The target is a methyltransferase domain-containing protein from Selenomonas: MFQKKWGLSLSYSFCARSDLFPMMDLSVPGIRILEVGCACGATLIEIGAQNPTAKLYGVELNEKAAAIAQTYAKVIAMDVEHVEADEIPERFDYIVMGDVIEHLLDPWKALANMRHLLAPGGCVVASIPNVAHISNLYNLLRGLWEYQDAGLLDRTHFRFFTQREIVVMFQKAGFEIEDMRPRQFEVPAPIAELRNELLSLRSITVRREDLDTLQWLVRAGRK

The starting binder is a nanobody: EVQLVESGGGVVQPGGSLRLSCAASGSTGRPINQAWYRQAPGKQRELVALILTYDFIDSADSVKGRFTISRVNAKDTVYLQMNSLRPEDTALYYCYMLFSGRGRAYRYWGQGTLVTVSS

Predicted structure:
């Protein structure tokens, strides 16, 4: 009922990004948090439950999702790539970009803009898919690049990243990496076997973290 | 509380080598970002090389192939191996470490160690 009435998928509407919470100090009174791509506001709702004094903001392109999130937070129904820093008077302690950056045409410019929205000592907290994950390499070596509605090869992804390119992107946008953690999941036995073979290569050095990491979780502060 | 102690600076001839070392005292956990910066007379401090958790390494174009950053994983010690030194590498070299805790970054600088490359 809820999903059909509002034209929203259930997973999109209710998936709080609590995996990013260890990157933030959510106990600070009056903390200002902007979520880019906030959807229906599930992450913002969970933050507010943990800290009722938090000041919650969102940017969401989908107008129906933004309208729902507006019941919990100050939300702008807009494409983040078109938001200028002088259009938002607030400055944020945390800007949350969970699975957003890979959907942007120019994430380098978007991050530079986000840098200007940070309060002193503020940071961006992001999750970014790792294109080098062993499951993607396994399929690629079999000649498969199957565009999907979700996951690493979501057909709405415009940009693909490895750890190095994430670090370089943040550095070029004027950030310093303050924390970086892998999010990993078990893979089926045939994929795990390929991973072990790749780790044994003599012609190149392959890092286990590059193969095992499905997403990189990043906190980056203004330089 | 945390102090960074650099060592290994000195005077060398062009083409020579030096190894800088930096150790953290006051144990706080493992640093996320460890780096070497340098400042030549009359110039701004610049990044020389960094190493992040999970062994991501990068260095300035001016030192690539000549300088190597490394660390001892069991200790908060970072090294800079400097080979094929040039007069333009003359500078005060600073150790930098960033520690992460409870959603905050804690940044520490060493006092600096002087490297002089004289012809």

The site centres on a target strand rich in acidic residues, running through E176, I177, E178 and D179. The nanobody's CDR3 lies across it and reaches the target's R219 and Y94. CDR2 covers the helix carrying target R164 and V167, along with a patch around target P182 and W216. Numbering is sequential along each chain, not an antibody scheme. All structures and outcomes here are computed predictions, not measurements. Each step makes a swap in the reference, meaning the best design so far.

We begin with G103S in CDR3, where the glycine's backbone hydrogen bonds to target Y94. The swap is predicted to be harmful. Serine rests against target M24 and D25, but the bond to Y94 is gone. Glycine allows backbone shapes that other residues resist, so even a small side chain may shift this turn.

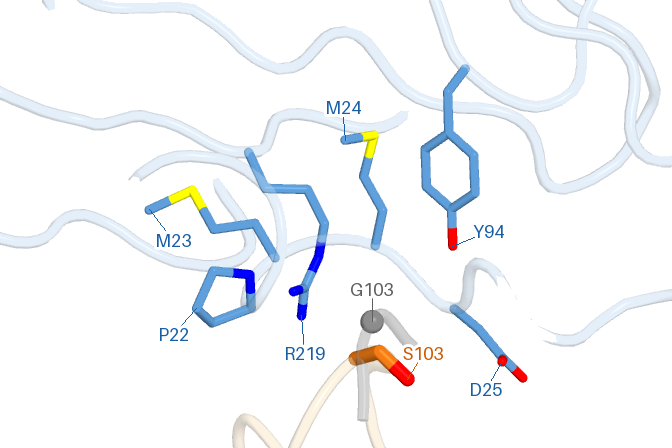
G103S, with the old residue in gray, the new one in orange and target residues, including M24, D25 and Y94, in blue. Each close-up shows one of several predicted models, with close polar atoms joined by dashes; the text goes by what most predictions agree on, which may be fewer bonds.

Next door, R104L replaces an arginine whose backbone bonds to target R219. It comes out far behind in the prediction, and the nanobody can no longer be placed reliably. Leucine could make the same backbone bond, so the side chain probably matters, perhaps because its positive charge suits the nearby target D25.

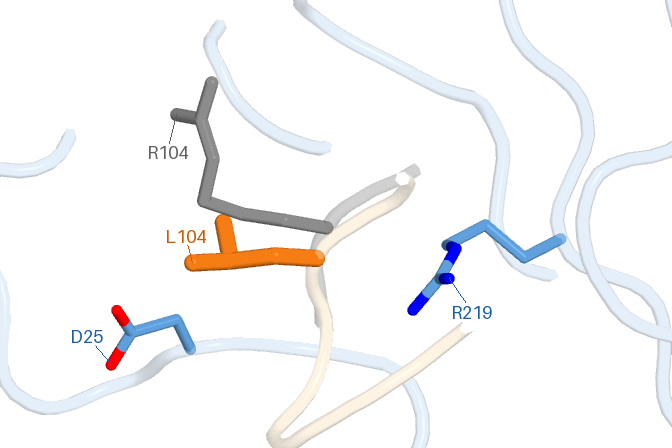
R104L beside target D25 and R219.

N33D changes a CDR1 asparagine that only grazes target E176 and I177. This is predicted to be very harmful, leaving no convincing bound arrangement. Aspartate is about the same size as asparagine, so the likely trouble is a negative charge brought up to an acidic strand.

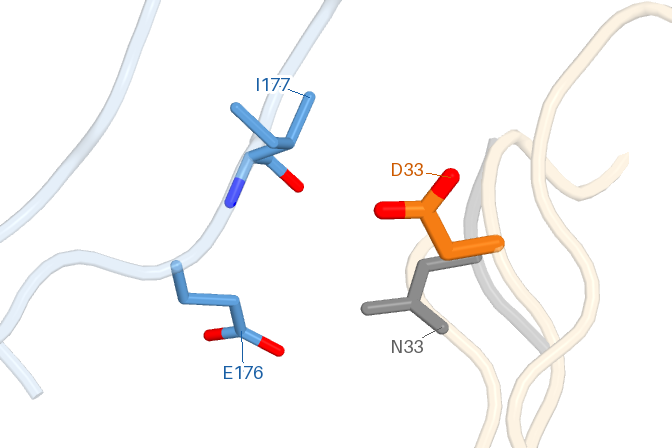
N33D laid onto the earlier design's pose, with target E176 and I177.

In CDR3, L98K swaps a leucine that lies against target E176 and E178. The variant falls far behind in the prediction, with no dependable pose. Lysine looks like a natural partner for glutamates, but their side chains also have nonpolar stems, and leucine's fit against these may count for more than charge.

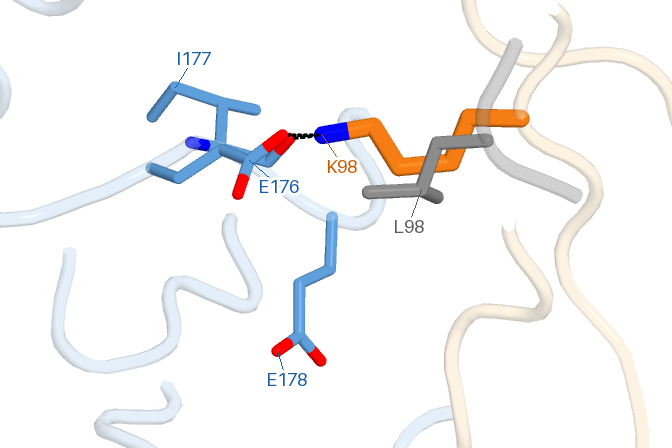
L98K next to target E176, I177 and E178.

T53I alters a CDR2 threonine in glancing contact with target Q163 and M180. The swap is predicted to be helpful and becomes the reference. Isoleucine touches those residues just as lightly, while binder I32 gains packing against target E178. The benefit may be indirect, with a larger, more hydrophobic side chain settling the neighbouring loops.

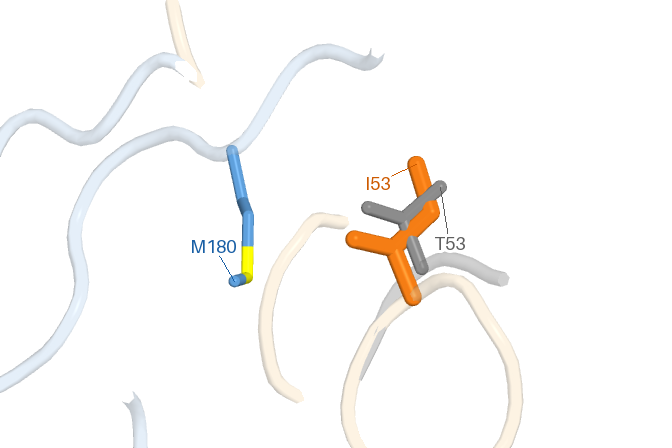
T53I near target M180.

On that background, F56M replaces a CDR2 ring that covers target R164, V167 and V168. It comes out behind in the prediction. Methionine keeps only V167, and binder I32, L52 and Y54 each lose some packing. New polar contacts from CDR1, including a salt bridge from R30 to target D179, do not compensate. A broad, rigid ring probably spans this helix better than a flexible chain.

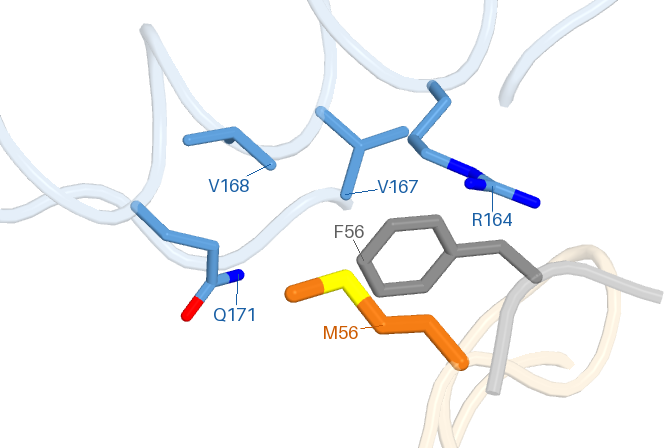
F56M against target R164, V167, V168 and Q171.

P31L changes a CDR1 proline that has no lasting contact with the target. It comes out ahead in the prediction, so the reference is now P31L/T53I. Leucine makes no steady contact either, but its neighbour R30 gains a salt bridge to target D179 and a hydrogen bond to the backbone of target M180, despite approaching the like charge of target R181. Removing the proline plausibly frees the loop to bring R30 into place.

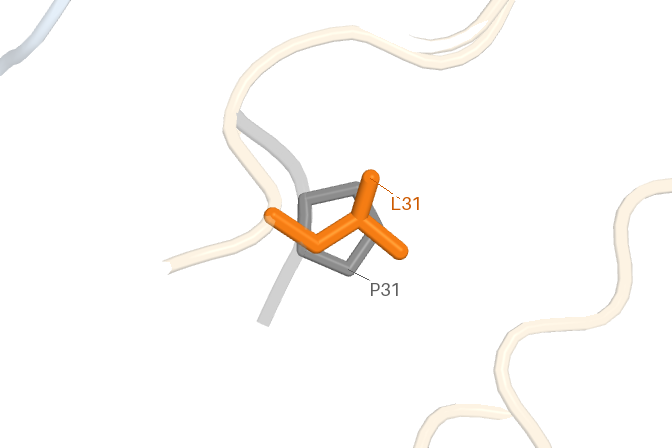
P31L, with no target residue close enough to be drawn.

The adjacent binder isoleucine sits against target E178 and D179, and I32L swaps it for its isomer. This is predicted to be strongly harmful. Leucine keeps E178 but loses D179, and binder L52 trades target V167 and I177 for Q171. Moving the side chain's branch point seems enough to change how both CDR1 and CDR2 are seated.

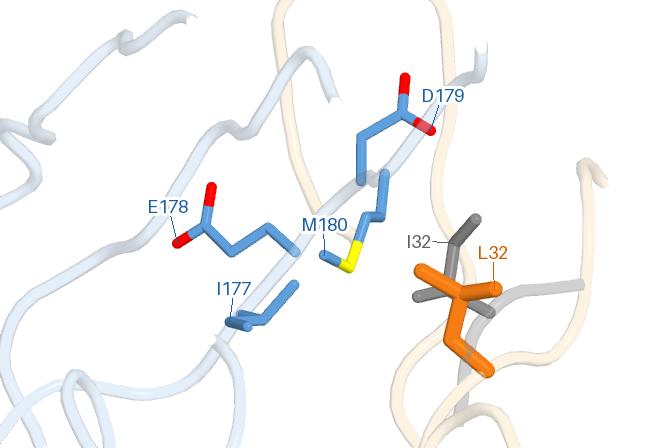
I32L along target I177, E178, D179 and M180.

L98Y returns to the leucine resting on target E176 and E178. The prediction puts it far behind the reference and offers no trustworthy pose. Tyrosine's long, flat side chain may not fit the space that leucine fills.

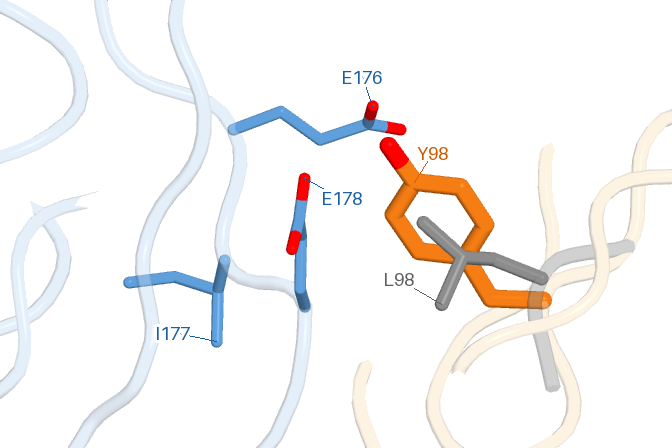
L98Y laid onto the earlier design's pose, with target E176, I177 and E178.

Y54L replaces the CDR2 tyrosine that nestles against target P182, E209 and W216 and makes a backbone hydrogen bond with target R207. The swap is predicted to do great harm. Leucine loses all of these and meets target Q163 instead, while binder L52 comes off target V167 and I177. The tyrosine probably anchors this edge of the interface, and CDR2 shifts without it.

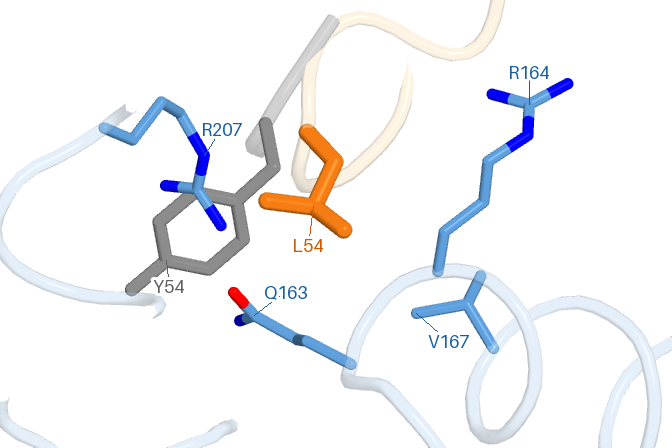
Y54L with the old binder laid onto the new pose, showing target Q163, R164, V167 and R207.

With G103Q we are back at the glycine whose backbone bonds to target Y94. This variant comes out far behind in the prediction. Glutamine lies against target M24 and D25 and bonds to the M24 backbone, but the Y94 bond disappears, and binder R30 and I32 lose contacts along the central strand. Making room for a side chain longer than serine may displace more of the nanobody.

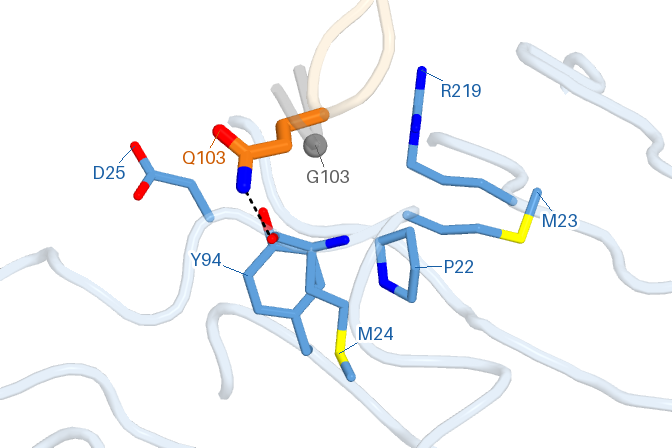
G103Q among target M23, M24, D25, Y94 and R219.

I53S swaps the isoleucine introduced earlier, which only brushes target Q163 and M180. It is predicted to be very harmful, and no clear binding mode emerges. Those light contacts do not explain so large an effect. The order of isoleucine over threonine over serine suggests that hydrophobic bulk here supports the shape of CDR2.

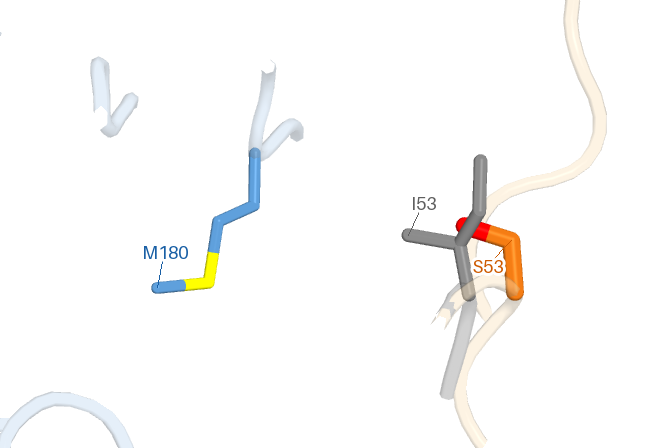
I53S near target M180.

L98F puts phenylalanine in place of the leucine against target E176 and E178. It lands far behind in the prediction, without a reliable placement. Tyrosine's hydroxyl is therefore unlikely to have been the whole problem, and hydrophobicity alone does not seem to be enough here.

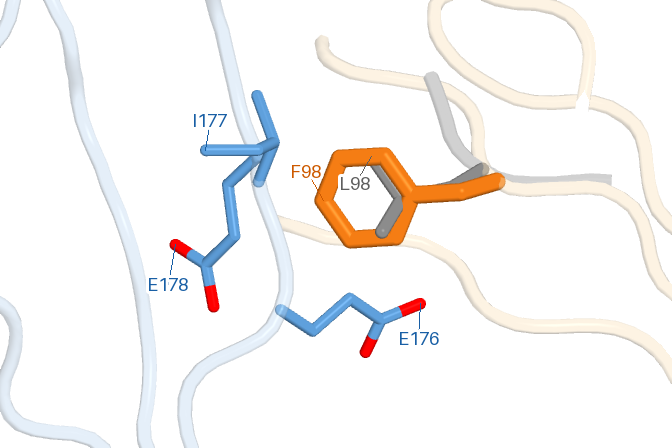
L98F beside target E176, I177 and E178.

S100R changes a CDR3 serine that sits against target D179 and hydrogen bonds to both D179 and R219. The swap is predicted to be harmful. Arginine forms a salt bridge with D179 and reaches the backbone of target P22 and M23, but it also comes close to the positive target residues R181 and R219. Binder G103 loses its bond to target Y94, and binder R104 its packing against target D25. Repulsion and a displaced loop probably outweigh the added contacts.

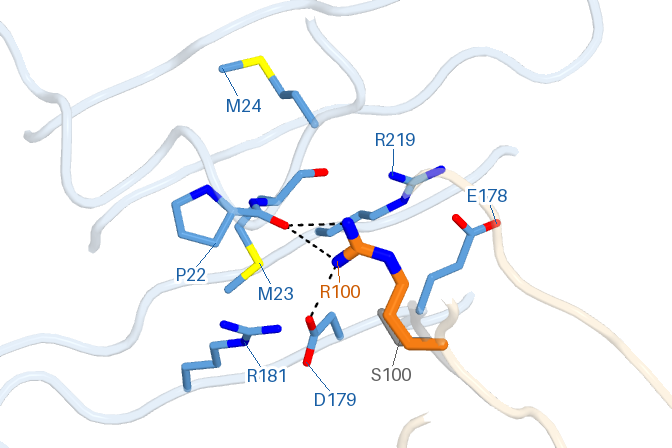
S100R with target P22, M23, D179, R181 and R219.

G103L places leucine at the glycine that bonds through its backbone to target Y94. In the prediction it trails the reference by a wide margin. Leucine merely skims target P22 to D25 and R219, the Y94 bond is lost, and binder R30 lets go of target D179 and M180. Polar and nonpolar replacements both break the Y94 bond, which suggests that the turn needs glycine's small size or flexibility.

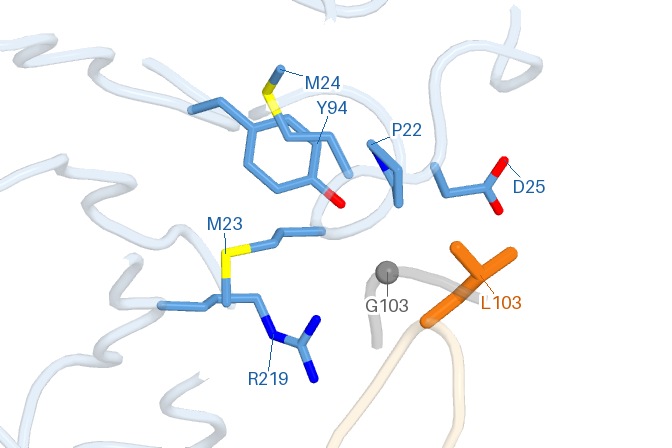
G103L among target P22, M23, M24, D25, Y94 and R219.

Y54F removes just the hydroxyl from the tyrosine that contacts target P182, R207, E209 and W216. It comes out behind in the prediction, though less severely than Y54L. The ring still lies against E209 and W216, but the P182 contact and the bond with R207 are lost. The aromatic ring appears to do part of the job, with the hydroxyl helping to hold it in position.

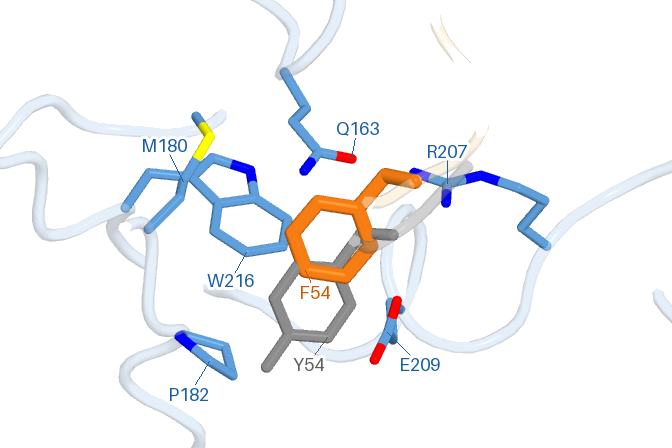
Y54F with target P182, R207, E209 and W216.

L98E swaps the leucine lying on target E176 and E178 for a glutamate. This is predicted to be highly harmful, with no credible bound pose. Charge repulsion may contribute, but lysine and both aromatic residues also fare badly, so the common cause is more likely the loss of leucine's particular fit.

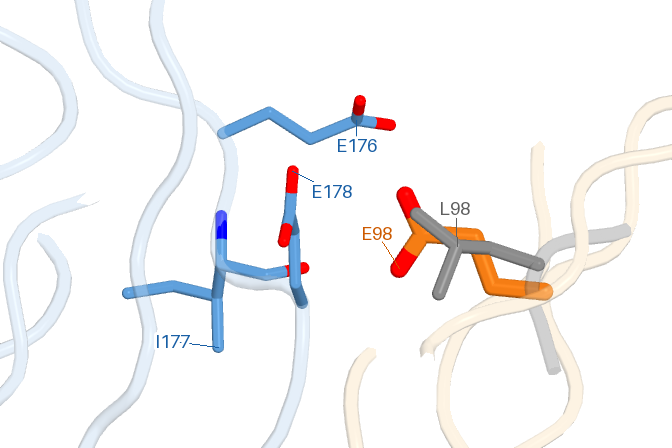
L98E laid onto the earlier design's pose, with target E176, I177 and E178.

The best design of the run is P31L/T53I: EVQLVESGGGVVQPGGSLRLSCAASGSTGRLINQAWYRQAPGKQRELVALILIYDFIDSADSVKGRFTISRVNAKDTVYLQMNSLRPEDTALYYCYMLFSGRGRAYRYWGQGTLVTVSS

It comes out far ahead of the start in the prediction, and its interface is modelled with moderate confidence. Neither retained swap makes much contact itself, and both appear to work by positioning other binder residues.

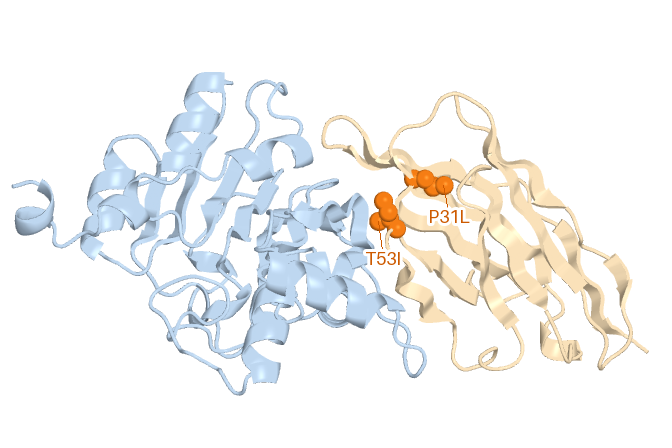
The whole final complex, with the target in pale blue, the binder in pale orange and the P31L and T53I side chains as orange spheres.

The predictions favor a binder that meets this target's acidic strand with closely fitted aliphatic side chains, flanked by positive and polar ones. Binder I32 and L98 supply the fit. Binder R30 pairs with target D179, R107 with target E176 and E178, and R104 with target D25 in a nearby loop. Binder N33 and Y96 hydrogen bond to target E176, and the small S100 to target D179 and R219.

In CDR2, they favor tyrosine at 54 for the patch around target W216, phenylalanine at 56 across the target helix, and isoleucine at 53 as support, while the unvaried L52 covers target V167 and I177. Leucine is preferred to proline at binder position 31, and glycine to every replacement tried at 103.

The binder changes to avoid are added negative charge near the acidic strand, rings or charges at 98, altered branching at 32, a small polar residue at 53, and loss of the arginine at 104 or the rings at 54 and 56. Extra positive charge is no general remedy for this acidic site, since lysine at 98 and arginine at 100 are both predicted to be harmful.